# Side-chain changes in a minibinder against a Neisseriaceae putative phage related protein

Target, a putative phage related protein from Neisseriaceae (possibly a single domain): MMKPITLDYQGLPIHATREAWFNATEIAEYHGKRLDNFFGLKRTQKYIQTIAKQKVSNPLDRRDLKTPFNPADYPELIQTKRGRYNGGTWLHPDLMVCFARFISLETA

Starting minibinder, 94 residues: SVDEKIKLLEEVIKENEKVLKKLKKSKKNNERNEFILEENIEAAKFALEQFLEYRAGKENEFVERLSDSEFNLFINAARIASARIKLHIKEEDQ

This is the structural model for those sequences.
């Protein structure tokens, strides 16, 4: 039987759409995770840098994966919203599996 | 159940590999979408290995700790990603 593909975030179904940004702050809190830890992971930073195709700013430091990662440098993938009910950090759907991997597969 | 989760993981891997194969046949540059699919497949294969070991009777903390909601989040995320990329292929092939 064919069923629509849905994600149950705060009661919002998500299906295969091009522009379905998701509220990562709320999802992380629901699962007892901290979003700061997601952005602090080397895997996350590498993933985001790869899909944004950003060059390393200093070629001599290519192995310097400790260069401070700043989510604000990637507005096409990461947007922070203000507000009591819609506030939080929203992620582009291309980050969805990377984020889901953090929530479900990479714990602590 | 463990058997159902194994089947779901195998289905997600198969679908993502199918879409990846289509991208690799395309004449267009698909580096971003190929990377996304390859990461999905890697993550799903890791999870599948854990569930297969657990079904074989080995103790596995990952499987025991993973909630149904966490598992469903991952499965749905991988399905959505492959569906979105498949739609991009159709648009470019026009």
């Amino acid at each position: 039987m064919m069923k629509p593909i849905t994600l149950d975030y705060q009661g919002l179904p998500i299906h295969a759409t091009r522009e379905a940004w998701f509220n990562a702050t709320e999802i992380a809190e629901y699962h007892g995770k901290r979003l700061d830890n997601f952005f602090g992971l080397k895997r996350t930073q590498k993933y985001i840098q790869t899909i944004a195709k950003q060059k390393v700013s200093n070629p001599l430091d290519r192995r310097d994966l400790k260069t401070p990662f700043n989510p604000a440098d990637y507005p096409e993938l990461i947007q922070t919203k203000r507000g009591r009910y819609n506030g939080g950090t929203w992620l582009h759907p291309d980050l969805m599996v990377c984020f889901a991997r953090f929530i479900s597969l990479e714990t602590a | 159940s463990v058997d159902e989760k194994i089947k779901l993981l195998e289905e997600v891997i198969k679908e993502n590999e199918k879409v990846l194969k289509k991208l690799k046949k395309s004449k267009k540059n698909n580096e971003r979408n190929e990377f996304i699919l390859e990461e999905n497949i890697e993550a799903a294969k890791f999870a599948l290995e854990q569930f297969l070991e657990y079904r074989a009777g080995k103790e596995n903390e990952f499987v025991e700790r993973l909630s149904d909601s966490e598992f469903n989040l991952f499965i749905n995320a991988a399905r959505i990603a492959s569906a979105r990329i498949k739609l991009h292929i159709k648009e470019e092939d026009q």

The site is largely helical. From binder helix 2, F35 lies against target Y47, T50 and I51, R32 forms a salt bridge with target D94, and E39 and E42 pair with target R101. Binder helix 4 covers a mostly nonpolar surface: L73 sits among target Y9, I27, A100 and I103, while A77, I80 and R84 follow a stretch formed by target V97, M96 and P93.

All structures and outcomes here come from computed predictions of the interface, not from measurement. Each design is compared with the parent sequence, meaning the best one up to that point.

## A81V

A81V leaves predicted affinity about the same. On binder helix 4, alanine only grazes target V97, whereas valine rests against it. The added nonpolar contact brings no clear benefit, and the parent sequence keeps A81.

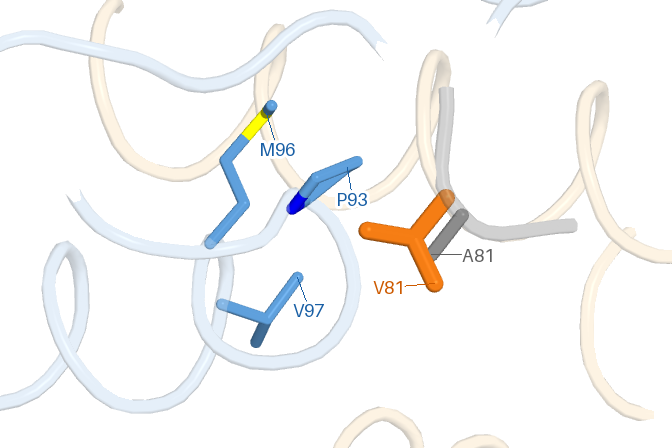
A81V beside target P93, M96 and V97, with the old side chain gray, the new one orange and target residues blue. The close-ups each come from a single predicted structure, whose polar contacts are dashed; only those that persist from model to model count as bonds in the text.

## R84H

With R84H, the design is a poorer predicted binder. The helix 4 arginine lies against target P93, while histidine only brushes target H92, P93 and D94. The shorter, stiffer side chain probably cannot reproduce that packing, and the change is dropped.

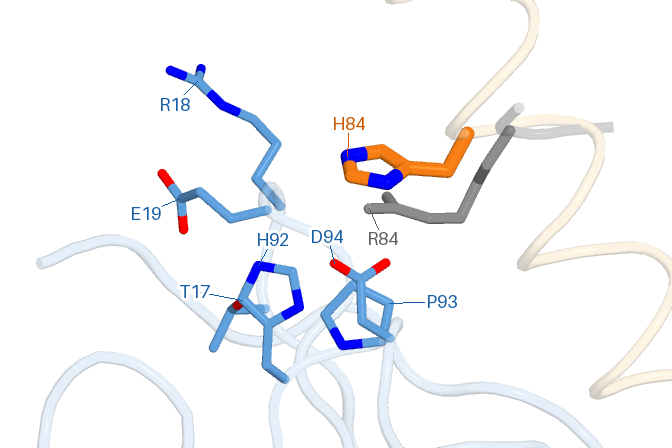
R84H near target E19, H92, P93 and D94.

## R84K

Predicted affinity is much lower with R84K. Lysine preserves the positive charge but makes only glancing contact with target E19 and P93. Together with the histidine result, this suggests that arginine's reach and flat guanidinium group matter beyond charge alone. R84 stays.

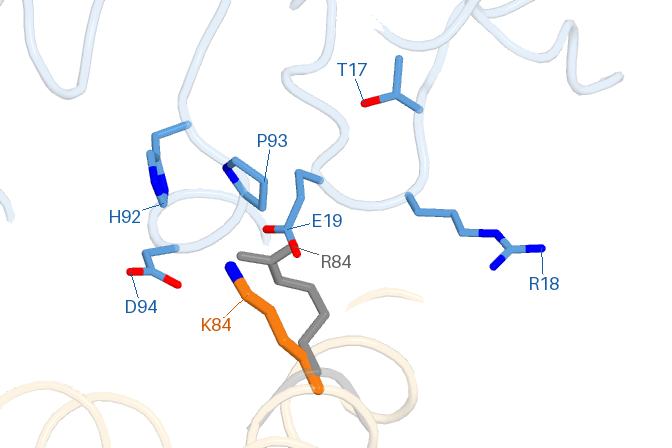
R84K with target E19, H92, P93 and D94 around it.

## F35Q

The modelled interface deteriorates sharply with F35Q. In the parent sequence, this helix 2 phenylalanine covers target Y47, T50 and I51. With glutamine the binder cannot be placed reliably, so its new contacts are unknown. Losing a hydrophobic ring to a flexible polar amide is a plausible cause, and F35 is retained.

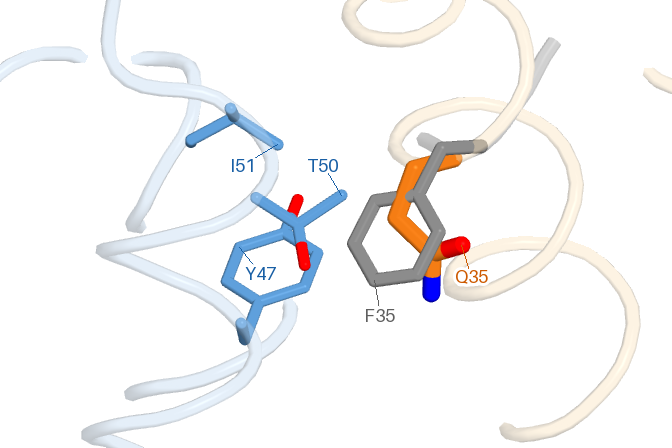
F35Q and target Y47, T50 and I51.

## R32T

R32T lowers predicted affinity. From helix 2, arginine lies against target I51, hydrogen-bonds to its backbone and pairs with target D94. Threonine still touches I51 and adds hydrogen bonds with target Q54, while binder I36 also reaches I51. These gains apparently do not repay the loss of arginine's salt bridge and hydrogen bond, so R32 remains.

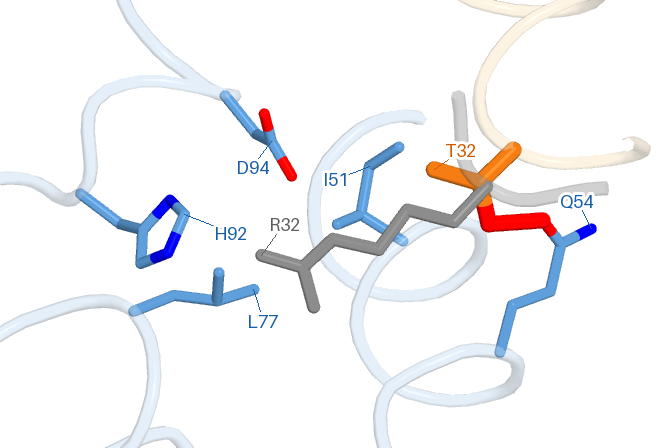
R32T among target I51, Q54, H92 and D94.

## R79F and L87E

Together, R79F and L87E make little difference to the modelled interface. Neither helix 4 position has a lasting target contact beforehand. Afterward F79 skims target Y9, E87 remains unengaged, and binder F74 loses its contact with target L105. Neither change is carried forward.

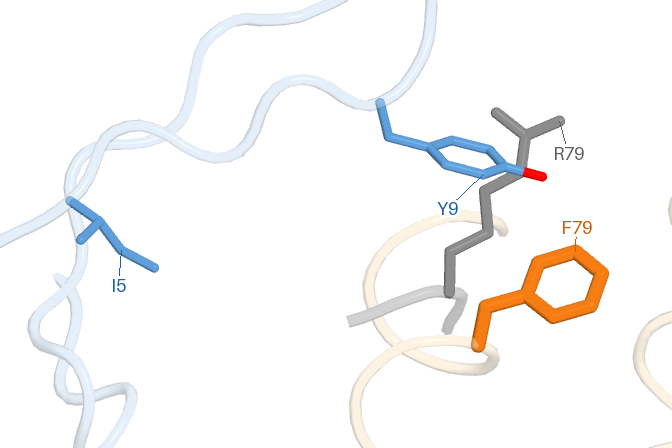
R79F alongside target I5 and Y9.

## N29S

The N29S design is about as good a predicted binder as the parent sequence. This loop asparagine has only a marginal contact with target K53, which serine gives up. Elsewhere, binder S69 meets target Q10 and binder E70 meets target H31, without evident net benefit. N29 is kept.

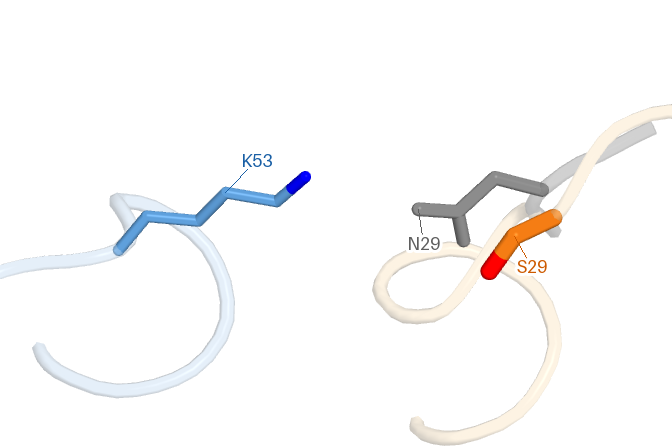
N29S near target K53.

## R32I

R32I gives a poorer predicted binder. Isoleucine nestles against target I51, Q54 and K55 and makes a backbone hydrogen bond with Q54, but it lacks the salt bridge to target D94 and the hydrogen bond to the I51 backbone. Threonine loses the same interactions, which points to arginine's polar tip as the useful feature. The parent sequence is unchanged.

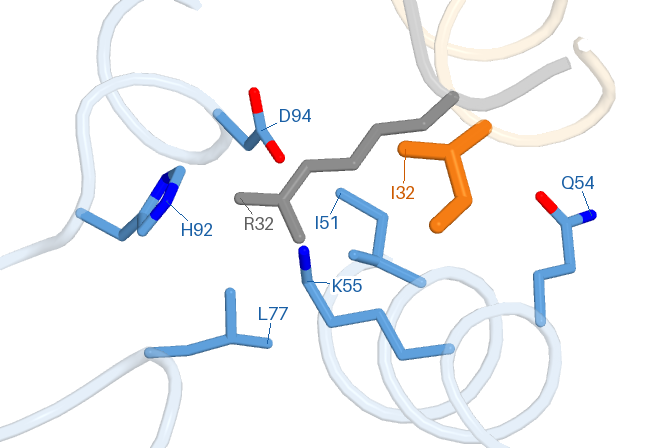
R32I among target I51, Q54, K55 and D94.

## F35W

With F35W, predicted affinity is far lower. Tryptophan keeps phenylalanine's contacts with target Y47 and T50 but loses I51. Farther away, binder E70 gains a backbone hydrogen bond with target S104, and binder F74 leaves target L105. Aromatic character alone seems insufficient: given the glutamine result, this patch probably needs phenylalanine's shape as well as its hydrophobicity. The change is discarded.

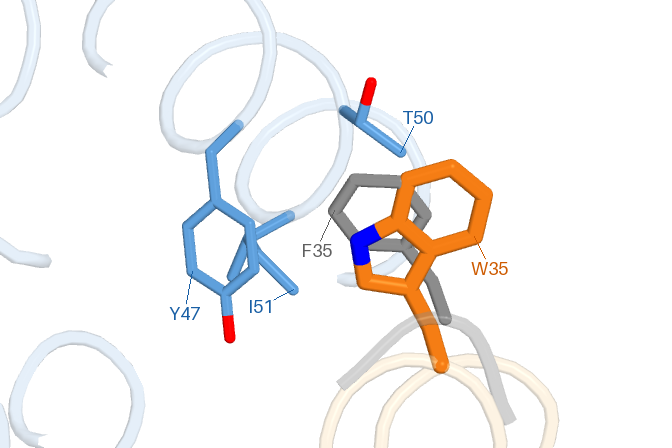
F35W beside target Y47, T50 and I51.

## L8K and A78L

The modelled interface improves with L8K and A78L. Position 8, on binder helix 1, has no persistent target contact as either residue. On helix 4, leucine settles against target V97, which alanine scarcely reaches. Binder F74 also gains contact with target R101, while binder E39 loses its salt bridge to that residue.

Fuller nonpolar packing on V97 is a plausible explanation, but neither change is tested alone, so a contribution from K8 cannot be excluded. Both enter the parent sequence.

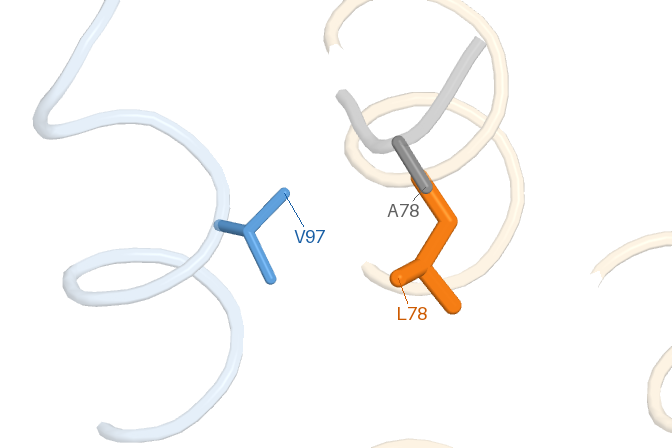
A78L next to target V97.

## F46Y

Predicted affinity holds roughly steady with F46Y. The helix 2 phenylalanine rests on target L105, whereas tyrosine makes only light contact with target R101 and L105. Its hydroxyl finds no evident partner on the target, and the parent sequence keeps F46.

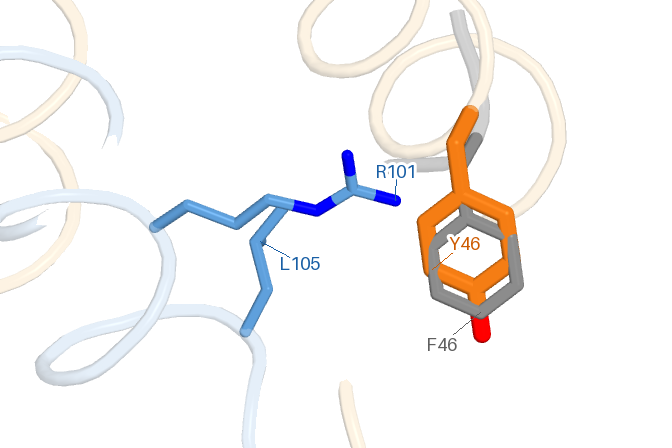
F46Y near target R101 and L105.

## N40D and F74M

Combining N40D and F74M yields a comparable predicted binder. On helix 2, aspartate touches target V97 as asparagine does. On helix 4, methionine keeps phenylalanine's contact with target R101 but not those with A100 and L105. Meanwhile binder F62 reaches target S104, and binder E70 exchanges S104 for a salt bridge with target K33. Gains and losses may offset each other; neither change is adopted.

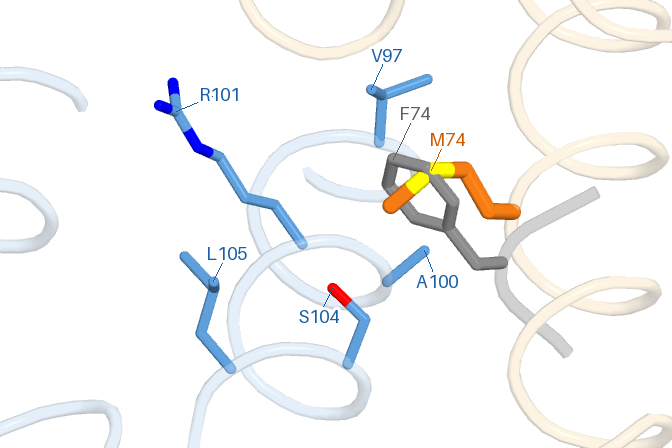
F74M among target V97, A100, R101 and L105.

## I36D and I80V

The design carrying I36D and I80V is a much poorer predicted binder. In the parent sequence, I36 on helix 2 contacts target I51 and D94, and I80 on helix 4 contacts target L7 and M96. The altered complex is too uncertain for contacts to be assigned. Aspartate may be repelled by D94, and valine may leave a gap at M96, but their effects cannot be separated. Both isoleucines stay.

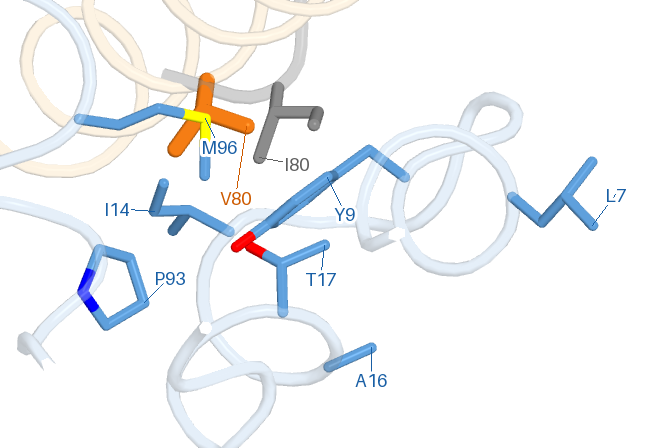
I80V with target L7, Y9, P93 and M96.

## I80Q

I80Q has little effect on predicted affinity. Glutamine maintains the contact with target M96 but loses target L7, and binder R32 loses its hydrogen bond to the backbone of target I51. Position 80 thus accepts a polar side chain of some length. That hints at I36D as the trouble in the previous design, although valine remains untested alone. I80 is retained.

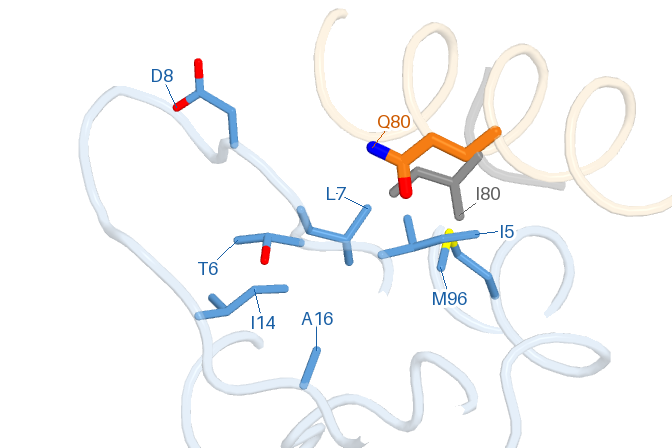
I80Q near target L7, I14, A16 and M96.

## A43F

The modelled interface is neither clearly better nor worse with A43F. On helix 2, alanine touches target R101, and phenylalanine extends to target L105 as well. Binder E39 gains a salt bridge with target R43, binder F62 meets target S104, and binder E70 moves from target S104 to I103. However, R101 loses its salt bridge with binder E42 and its contact with binder F74. The ring seems mainly to redistribute contacts, and it is not kept.

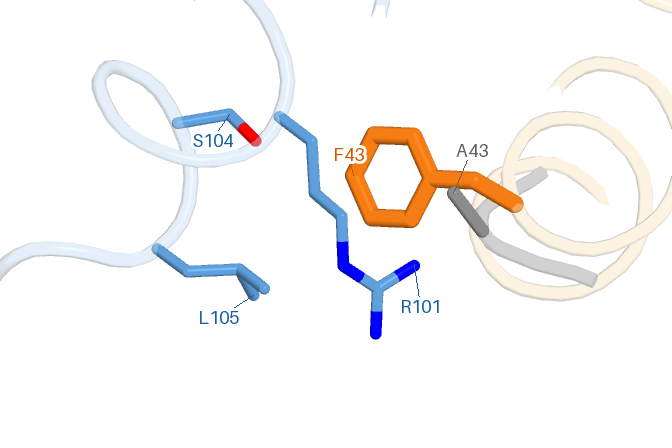
A43F beside target R101, S104 and L105.

## A47Y

Predicted affinity is higher with A47Y. This alanine on binder helix 2 touches target L105; tyrosine instead lies against target S104 and hydrogen-bonds to it. Binder F62 also reaches S104, binder S69 hydrogen-bonds to target H31, and binder E39 pairs with target R43. In exchange, binder E42 and A43 lose their contacts with target R101, and binder F74 loses target L105.

A ring ending in a hydroxyl plausibly suits a serine flanked by nonpolar residues, though the surrounding shifts may contribute too. A47Y joins the parent sequence.

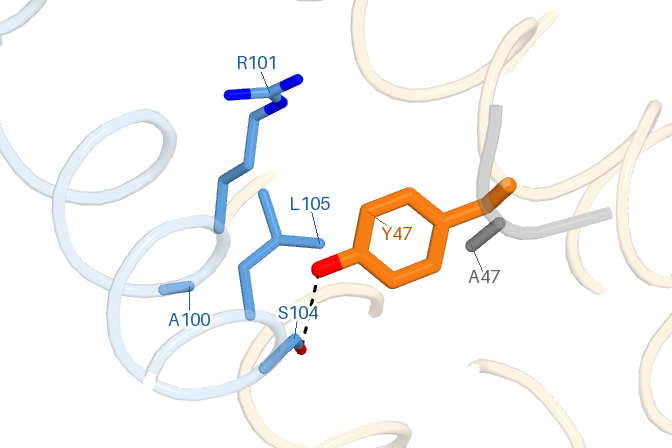
A47Y with target A100, R101, S104 and L105.

## D68R and L78N

D68R and L78N, both on helix 4, leave predicted affinity essentially level. Aspartate's faint contact with target Q10 disappears with arginine. Asparagine, like leucine, lies against target V97, while binder I36 loses target I51. Reaching V97 may therefore matter more at position 78 than being strictly nonpolar, although the paired change leaves this uncertain. Neither is carried forward.

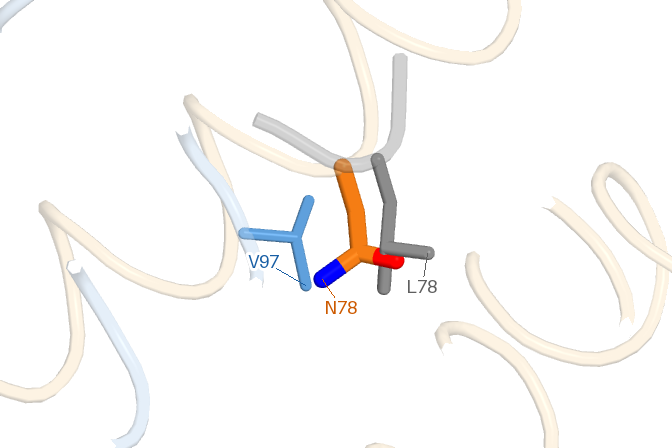
L78N next to target V97.

## The final sequence: L8K, A47Y and A78L

The best design carries L8K, A47Y and A78L. It is a far better predicted binder than the starting sequence, and its interface is modelled with confidence.

Final sequence: SVDEKIKKLEEVIKENEKVLKKLKKSKKNNERNEFILEENIEAAKFYLEQFLEYRAGKENEFVERLSDSEFNLFINALRIASARIKLHIKEEDQ

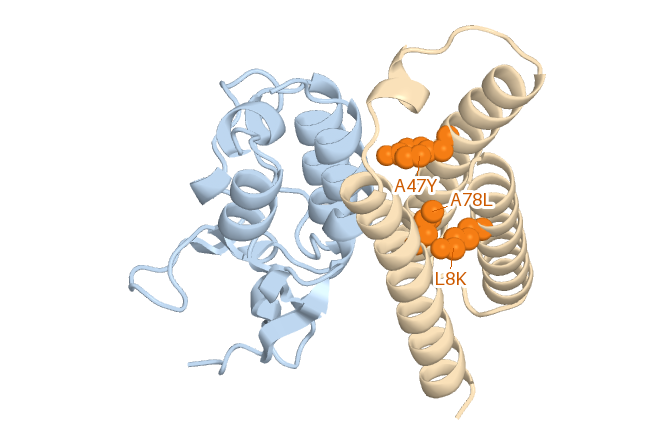
The whole final complex, with the target pale blue, the binder pale orange and the side chains changed by L8K, A47Y and A78L as orange spheres.

## What this target wants from a binder

On binder helix 2, the predictions favor phenylalanine at 35 against target Y47, T50 and I51, and arginine at 32 to link target D94 with the I51 backbone. They also favor tyrosine at binder position 47, which offers target S104 both packing and a hydrogen bond.

On helix 4, they favor arginine at 84 against target P93 and, less certainly, a side chain at 78 long enough to reach target V97, since leucine's gain is seen only together with L8K. Binder L73, F74, A77 and I80 form the nonpolar face over target Y9, I27, M96, V97, A100 and I103. The roles of L73 and A77 rest on contacts alone, while position 80 tolerates glutamine and position 74 tolerates methionine alongside N40D.

The predictions argue against glutamine or tryptophan at binder position 35, threonine or isoleucine at 32, histidine or lysine at 84, and the pairing of I36D with I80V. Even conservative-looking swaps at F35 and R84 carry a large predicted cost, so the modelling favors keeping both side chains as they are.